Mutating a nanobody against a bacterial DUF86 domain-containing protein

Target sequence: MAKDPKLYADHLLEAIANIEEDIAGHDFDSFRSDRRAKQLVERNLEIISEASRRLPDRLKAKENEIEWKAIAGIGNILRHDYHDSHPVILWETCKKDLARLKAAVIRIRRELAREKSRDRDLSL

Starting nanobody: QLQLVESGGGLVQAGGSMRLSCAASGSSGINNMGWHRQAPGKQRELVAAITLLVTDYDDSVKGRFTISRDNTKNTVYLQMNSLKVEDTAVYYCARKGDFSKEYEYWGQGTQVTVSS

The site on this DUF86 protein combines a loop, Asn64 to Glu67, with helices bearing nonpolar residues such as Phe28, Ile71 and Val88 and charged ones such as Glu92, Asp97 and Arg100. The starting binder engages mainly through its CDR2 loop, which forms backbone hydrogen bonds with target Glu65 and Glu67. Numbering is sequential along each chain and follows no antibody scheme.

All structures and binding outcomes here are computed, not measured. Each design is made from, and compared with, the best so far, called the incumbent.

Binder Leu52, in CDR2, rests against target Ile74 and Ile77. Does mutating leucine 52 to valine strengthen predicted binding?

Result: No, predicted binding gets weaker. Valine keeps target Ile74 but loses Ile77, probably because it is one carbon shorter.

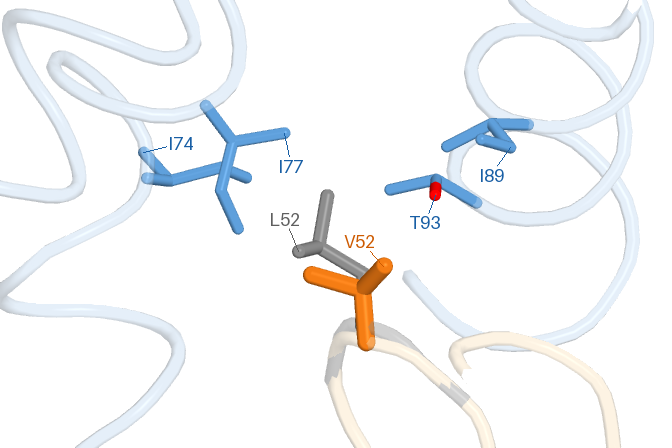
Leucine 52 to valine near target Ile74 and Ile77, with the old side chain gray, the new one orange and target residues blue. The close-ups each come from a single predicted structure, whose polar contacts are dashed; the description keeps to bonds found in a majority of the models.

Binder Ile50 touches target Glu67 and Leu52 touches target Ile74 and Ile77, while binder Asn31 (CDR1) and Phe99 (CDR3) only graze the surface. How do asparagine 31 to isoleucine, isoleucine 50 to asparagine, leucine 52 to phenylalanine and phenylalanine 99 to tyrosine together affect the computed favourability of binding?

Result: It goes down. No reliable bound arrangement emerges, so contacts cannot explain the loss.

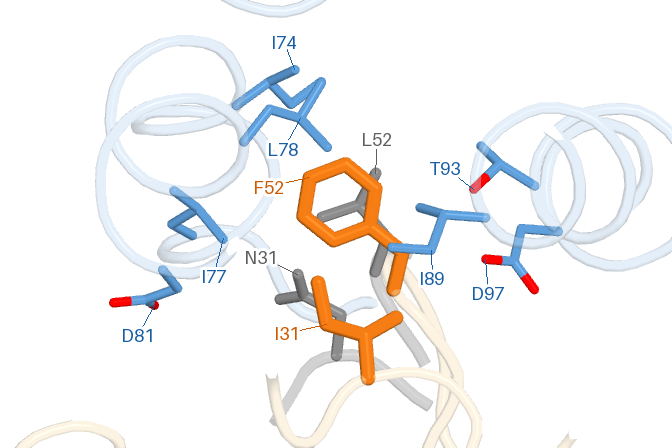
Leucine 52 to phenylalanine and asparagine 31 to isoleucine, near target Ile74, Ile77 and Ile89.

In CDR2, Thr51 hydrogen-bonds to target Asp97, and Thr55 meets target Glu65 and Glu67. Is a design with threonine 51 to histidine and threonine 55 to methionine predicted to bind better, worse or the same?

Result: Worse. The hydrogen bonds survive, but binder Met55 loses target Glu67 and binder Leu53 loses target Leu101, suggesting looser packing.

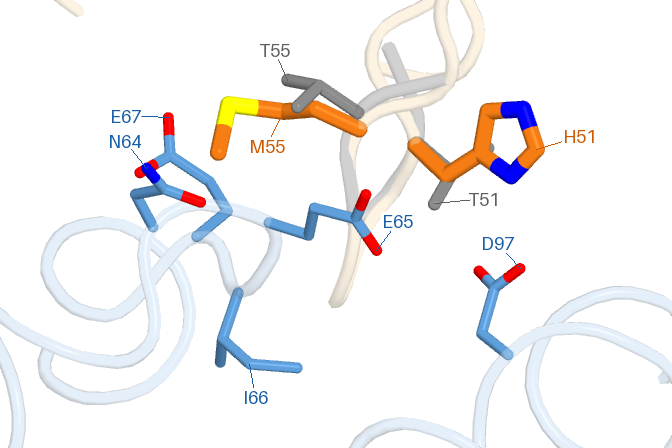
Threonine 55 to methionine and threonine 51 to histidine, near target Glu65, Glu67 and Asp97.

Binder Phe99 skims target Phe28, Arg32 and Val88. Is phenylalanine 99 to tryptophan likely to hurt the interaction?

Result: No, the predicted interaction stays about the same, and the incumbent remains. The larger ring lies against target Arg32, Asp84 and Pro87, contacts that apparently bring no net benefit.

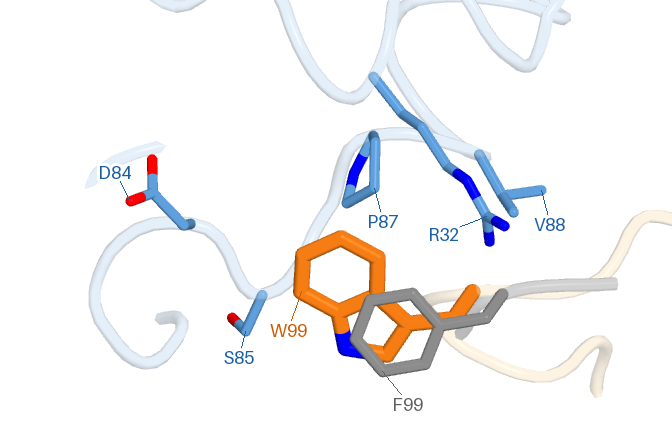
Phenylalanine 99 to tryptophan, near target Arg32, Asp84 and Pro87.

Binder Asn32, in CDR1, brushes target Glu92. In CDR2, Leu52 meets target Ile74 and Ile77, Leu53 sits among target Ile71, Thr93, Asp97, Leu98 and Leu101, and Val54 touches target Asp97 and Arg100. Is complex formation favoured or disfavoured by asparagine 32 to lysine, leucine 52 to serine, leucine 53 to valine and valine 54 to isoleucine?

Result: Neither; predicted binding is about the same, and the mutations are dropped. The binder sits differently, with Lys32 forming a salt bridge to target Asp97 and Ser52 bonding to target Glu92. Its Val53 meets target Phe28 and Trp91, and its Ile54 meets target Val88. These contacts may offset those given up.

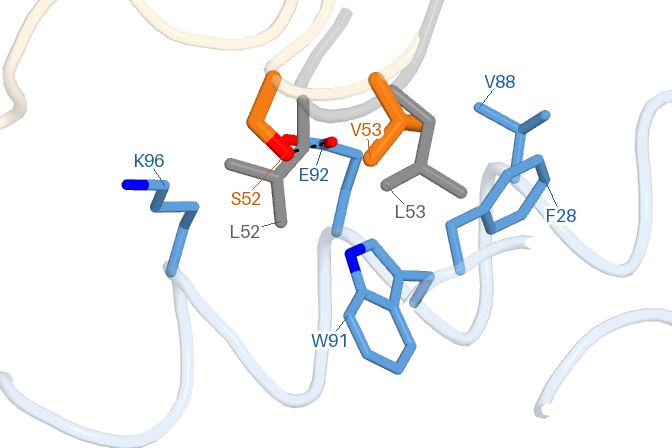
Leucine 53 to valine and leucine 52 to serine, near target Phe28, Trp91 and Glu92, with the old binder overlaid on the new pose.

Binder Val54 lies against target Asp97 and Arg100. Does valine 54 to tryptophan make a better binder?

Result: No, it is predicted to make a far worse one. The binder cannot be placed with confidence, perhaps because the bulky ring crowds the paired backbones nearby.

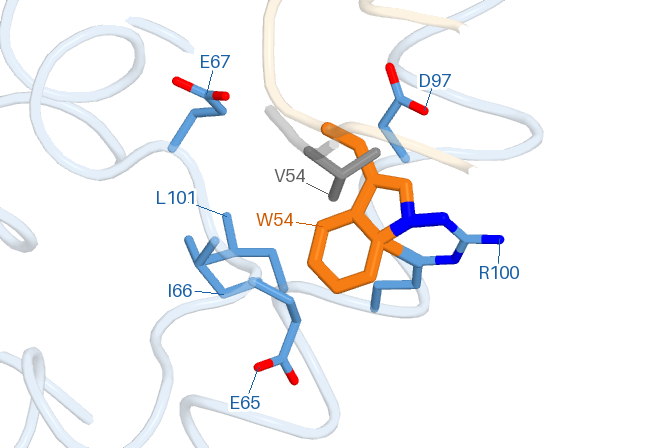
Valine 54 to tryptophan, near target Ile66, Asp97 and Arg100.

Binder Phe99 has only glancing contact with target Phe28, Arg32 and Val88. Does phenylalanine 99 to leucine strengthen binding?

Result: Yes, predicted binding is far stronger, and this design becomes the incumbent. Leucine settles against target Phe28, Val88 and Glu92, and its backbone hydrogen-bonds to that glutamate. A branched side chain probably fits this patch better than a flat ring. Binder Lys96 also parts from the like-charged target Lys96, although binder Arg69 loses its salt bridge to target Glu67.

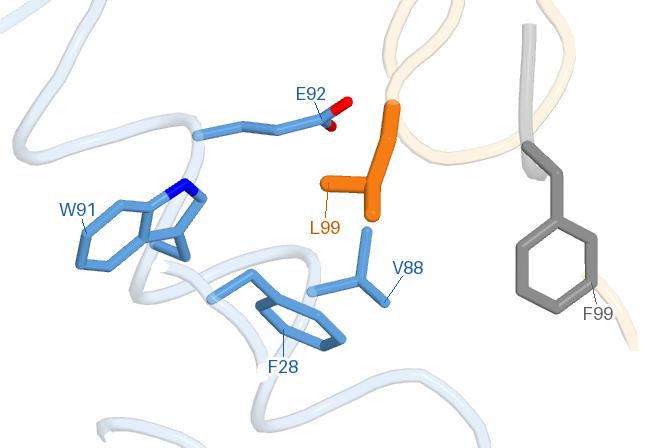
Phenylalanine 99 to leucine, near target Phe28, Val88 and Glu92, with the old binder overlaid on the new pose.

Binder Thr55 pairs its backbone with target Glu65 and leans on target Glu67. How does threonine 55 to leucine affect the computed favourability of binding?

Result: It goes down. Leucine keeps both contacts, and binder Arg69 regains its salt bridge, but the two Lys96 residues draw close again. The contacts offer no clear explanation.

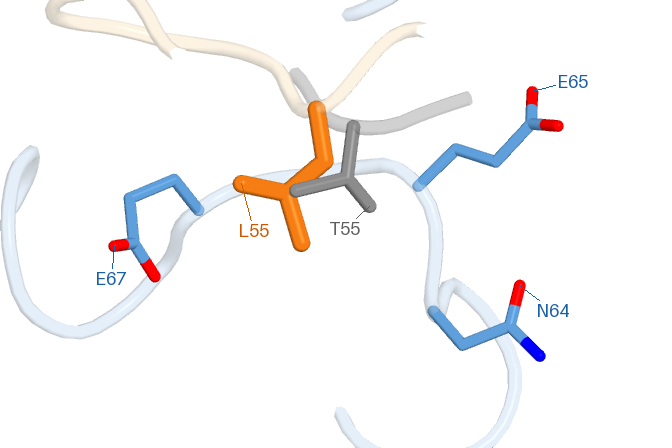
Threonine 55 to leucine, near target Asn64, Glu65 and Glu67.

In the incumbent, Val54 rests on target Arg100. Is the valine 54 to serine design predicted to bind better, worse or the same?

Result: Far worse. Serine hydrogen-bonds to target Asp97, and the two Lys96 residues approach each other. The new bond seems a poor trade for valine's nonpolar packing.

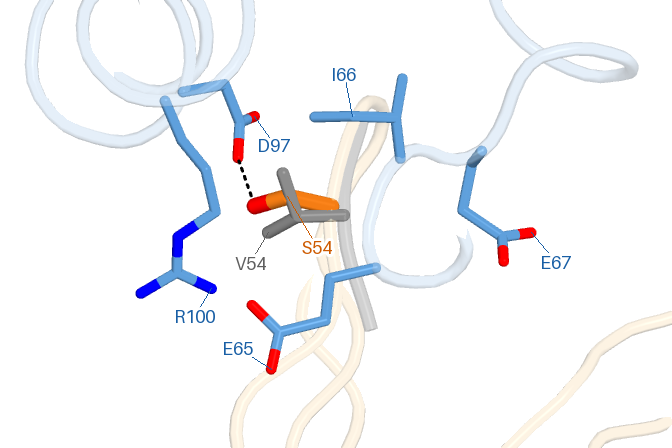
Valine 54 to serine, near target Asp97 and Arg100.

Binder Leu53 contacts target Ile71, Thr93 and Asp97, while binder Leu99 contacts target Phe28, Val88 and Glu92. Are leucine 53 to methionine and leucine 99 to isoleucine likely to hurt the interaction?

Result: Yes, they are predicted to hurt it. Methionine adds target Leu98 and Leu101, but isoleucine hardly reaches the target and loses the bond to Glu92, and binder Asp98 leaves target Val88. The CDR3 losses may outweigh the CDR2 gains.

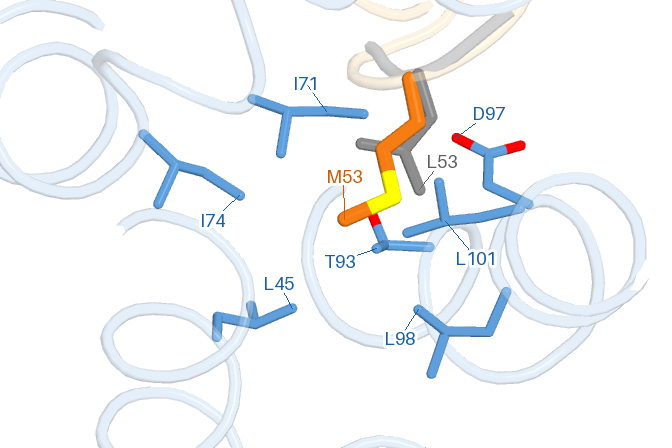
Leucine 53 to methionine, near target Ile71, Leu98 and Leu101.

Binder Val54 sits against target Arg100. Is complex formation favoured or disfavoured by valine 54 to tyrosine?

Result: Strongly disfavoured in the prediction. Tyrosine touches both Asp97 and Arg100 of the target, so lost contact is not the explanation. A ring may be hard to accommodate here.

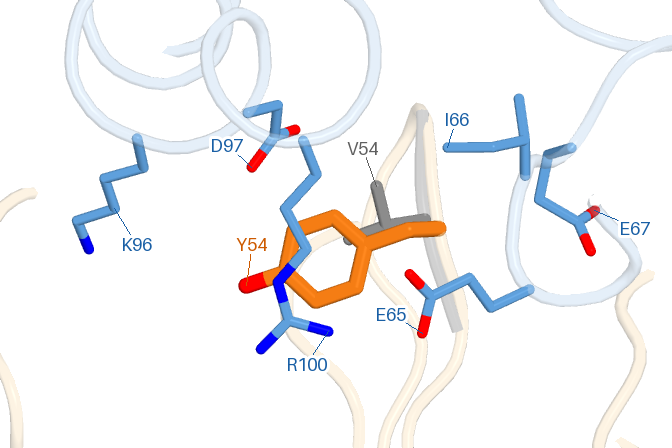
Valine 54 to tyrosine, near target Asp97 and Arg100.

Binder Leu53 and Thr55 pair with the target loop's backbone, and the leucine also touches target Ile71, Thr93 and Asp97. Do leucine 53 to isoleucine and threonine 55 to tyrosine make a better binder?

Result: No, a far worse one by prediction. Isoleucine trades target Thr93 for Leu101, and tyrosine spreads over target Glu65, Ile66 and Glu67. The backbone pairing persists, leaving the large loss unexplained.

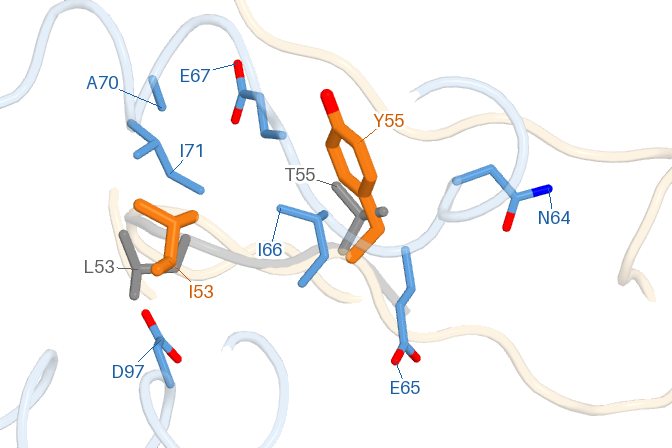
Leucine 53 to isoleucine and threonine 55 to tyrosine, near target Glu65, Glu67 and Ile71.

Binder Val54 touches target Arg100, and Asp98 in CDR3 touches target Val88. Do valine 54 to lysine and aspartate 98 to serine strengthen binding?

Result: No, predicted binding gets far weaker, with no dependable pose. A positive charge beside target Arg100 could be unfavourable, but neither mutation is tested alone.

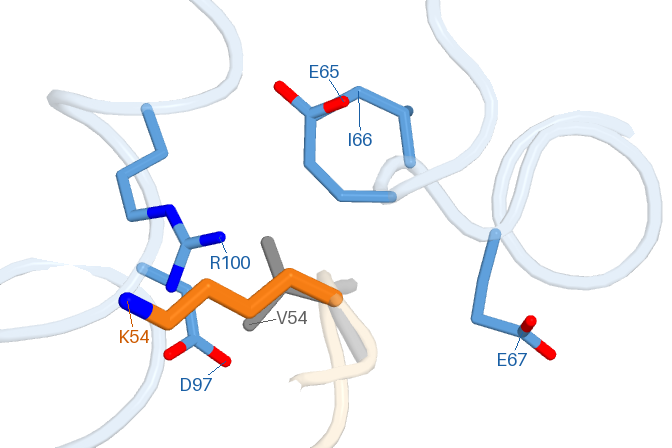
Valine 54 to lysine, near target Asp97 and Arg100, with the variant overlaid on the earlier design's pose.

Binder Gly29 (CDR1) and Lys101 (CDR3) make no lasting target contact. Binder Thr51 bonds to target Asp97, and binder Leu53 meets target Ile71, Thr93 and Asp97. How do glycine 29 to histidine, threonine 51 to serine, leucine 53 to phenylalanine and lysine 101 to aspartate affect the computed favourability of binding?

Result: It goes up, and all four enter the incumbent. Phenylalanine reaches further, adding target Leu45, Ile74 and Leu101, while aspartate forms a salt bridge with target Lys96. Histidine touches target Ile89, and serine keeps the bond to target Asp97. Fuller nonpolar packing and complementary charge plausibly help, though their shares cannot be separated.

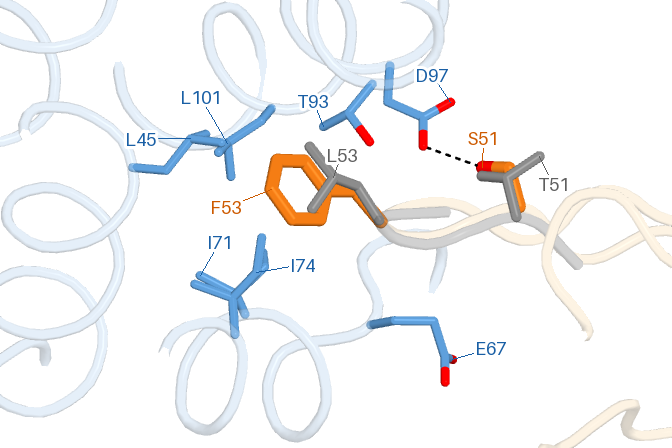
Leucine 53 to phenylalanine and threonine 51 to serine, near target Leu45, Ile71, Ile74 and Asp97.

Binder Asn31 just brushes target Ile89. Is the asparagine 31 to histidine design predicted to bind better, worse or the same?

Result: About the same, so asparagine stays. Histidine rests on target Ile89 and hydrogen-bonds to target Glu92, perhaps only replacing bonds to water.

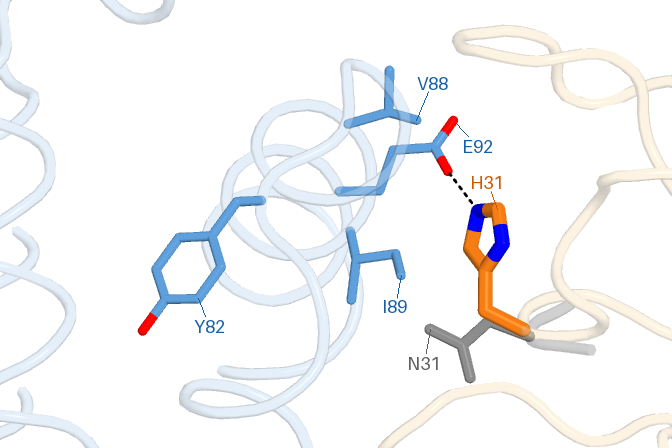
Asparagine 31 to histidine, near target Ile89 and Glu92.

Binder Leu52 now touches target Ile74 and Thr93. In CDR3, Asp98 meets target Val88, Leu99 meets target Phe28 and Glu92, and Asp101 pairs with target Lys96. Are leucine 52 to methionine, aspartate 98 to glutamine, leucine 99 to arginine and aspartate 101 to glutamate likely to hurt the interaction?

Result: Yes, the predicted interaction suffers. Methionine and glutamine keep similar contacts, but arginine leaves leucine's patch to pair with target Asp29, close to the positive target Arg32. Glutamate scarcely reaches target Lys96, and binder Asp56 nears the negative target Glu65. Lost packing and poorer charge matching may both contribute.

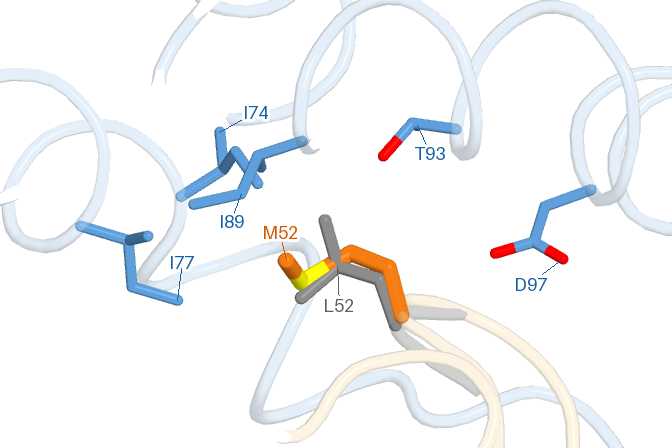
Leucine 52 to methionine, near target Ile74 and Ile77.

Binder Leu52 lies against target Ile74 and Thr93, while binder Thr55 bonds to the backbone of target Glu65 and touches target Glu67. Is complex formation favoured or disfavoured by leucine 52 to histidine and threonine 55 to leucine?

Result: Favoured in the prediction, and both are carried forward. Histidine contacts target Ile89, Glu92 and Thr93 and hydrogen-bonds to Glu92, while leucine lies along target Glu65 and Glu67. Binder Arg69 regains its salt bridge and binder Leu99 regains target Val88, though binder His29 and Phe53 lose target Ile89 and Leu45 respectively. Since Leu55 alone is unfavourable in an earlier design, histidine may drive the gain, but the backgrounds differ.

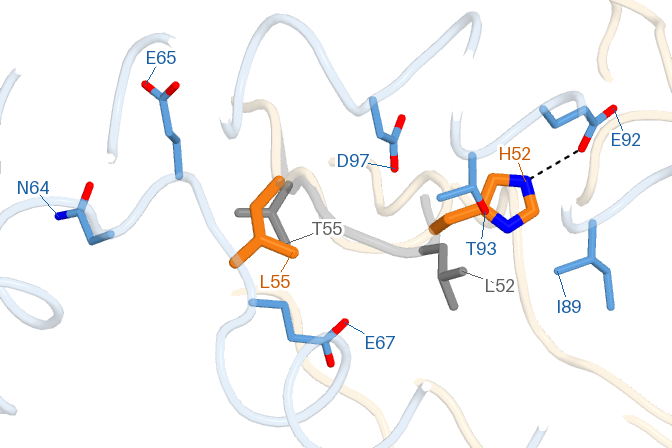
Leucine 52 to histidine and threonine 55 to leucine, near target Glu65, Glu67, Ile89 and Glu92.

Binder Asn32 and the backbone of binder Leu99 both hydrogen-bond to target Glu92, and the leucine also covers target Phe28 and Val88. Do asparagine 32 to arginine and leucine 99 to arginine make a better binder?

Result: No, a worse one is predicted. Binder Arg32 finds no stable partner, and binder Arg99 keeps target Phe28 and Glu92 but loses Val88. The hydrogen bonds from binder positions 32, 52 and 99 to target Glu92 vanish, a likely source of the loss.

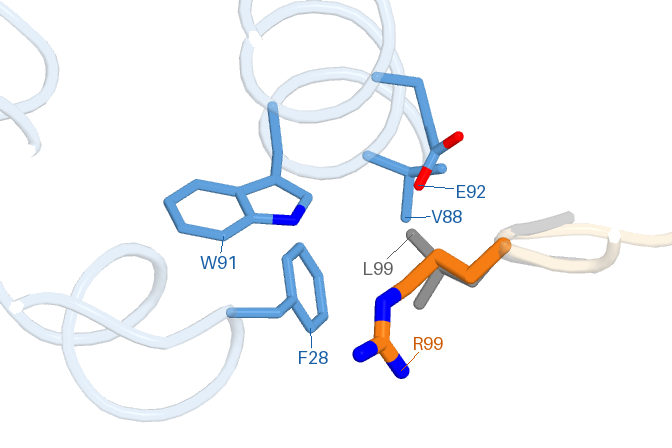
Leucine 99 to arginine, near target Phe28, Val88 and Glu92.

Binder Val54 contacts target Asp97 and Arg100. Does valine 54 to glycine strengthen binding?

Result: No, predicted binding gets far weaker. Glycine holds no consistent contact, and the pose changes. Removing the side chain probably costs packing and makes CDR2 more flexible.

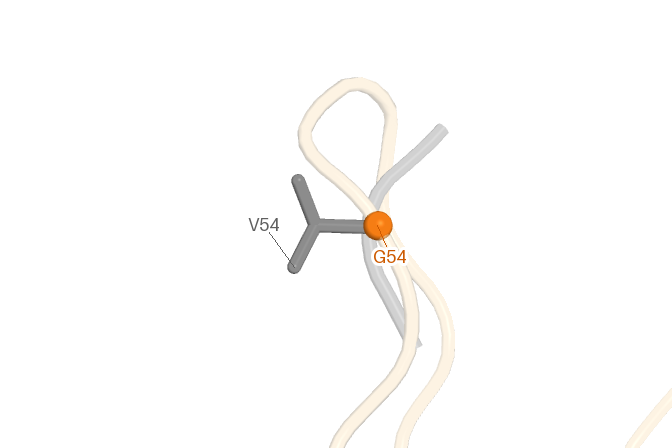
Valine 54 to glycine, with the old binder overlaid on the new pose and no target residue near enough to draw.

The best design overall carries glycine 29 to histidine, threonine 51 to serine, leucine 52 to histidine, leucine 53 to phenylalanine, threonine 55 to leucine, phenylalanine 99 to leucine and lysine 101 to aspartate. It is predicted to bind far better than the start, with a confidently modelled interface.

Final sequence: QLQLVESGGGLVQAGGSMRLSCAASGSSHINNMGWHRQAPGKQRELVAAISHFVLDYDDSVKGRFTISRDNTKNTVYLQMNSLKVEDTAVYYCARKGDLSDEYEYWGQGTQVTVSS

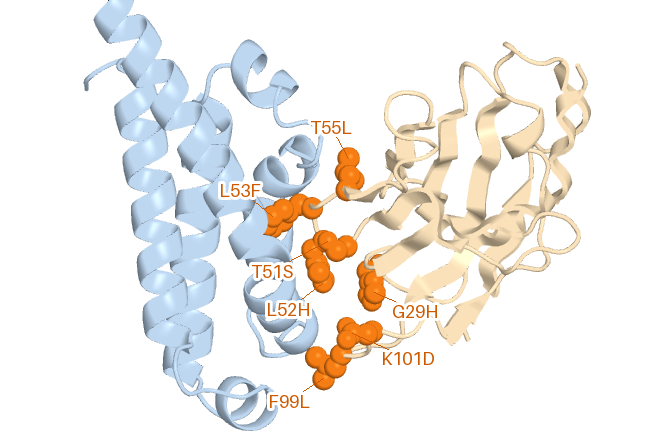
The final complex, with the target pale blue, the binder pale orange and side chains that differ from the start as orange spheres.

The predictions favour a binder anchored by CDR2, with the backbone at positions 53 and 55 paired to target Glu67 and Glu65. Binder Phe53 fills the largely nonpolar pocket around target Ile71, Ile74 and Leu101, while compact, nonpolar Val54 rests on target Asp97 and Arg100. In CDR3 they favour leucine at 99 against target Phe28 and Val88, the only gain traced to a single mutation.

Around this core, the favoured design supplies polar partners: Asn32 and His52 for target Glu92, Ser51 for target Asp97, Asp56 for target Arg100 and Arg69 for target Glu67. Its Ser51, His52, Phe53 and Leu55 are supported only in combinations, as are His29 and Asp101, whose contacts do not persist in the final interface.

The predictions argue against aromatic, polar or absent side chains at binder position 54, and against the combinations that put arginine or isoleucine at 99. They also warn against judging by added contacts alone, since several designs gain contacts with no improvement in predicted binding.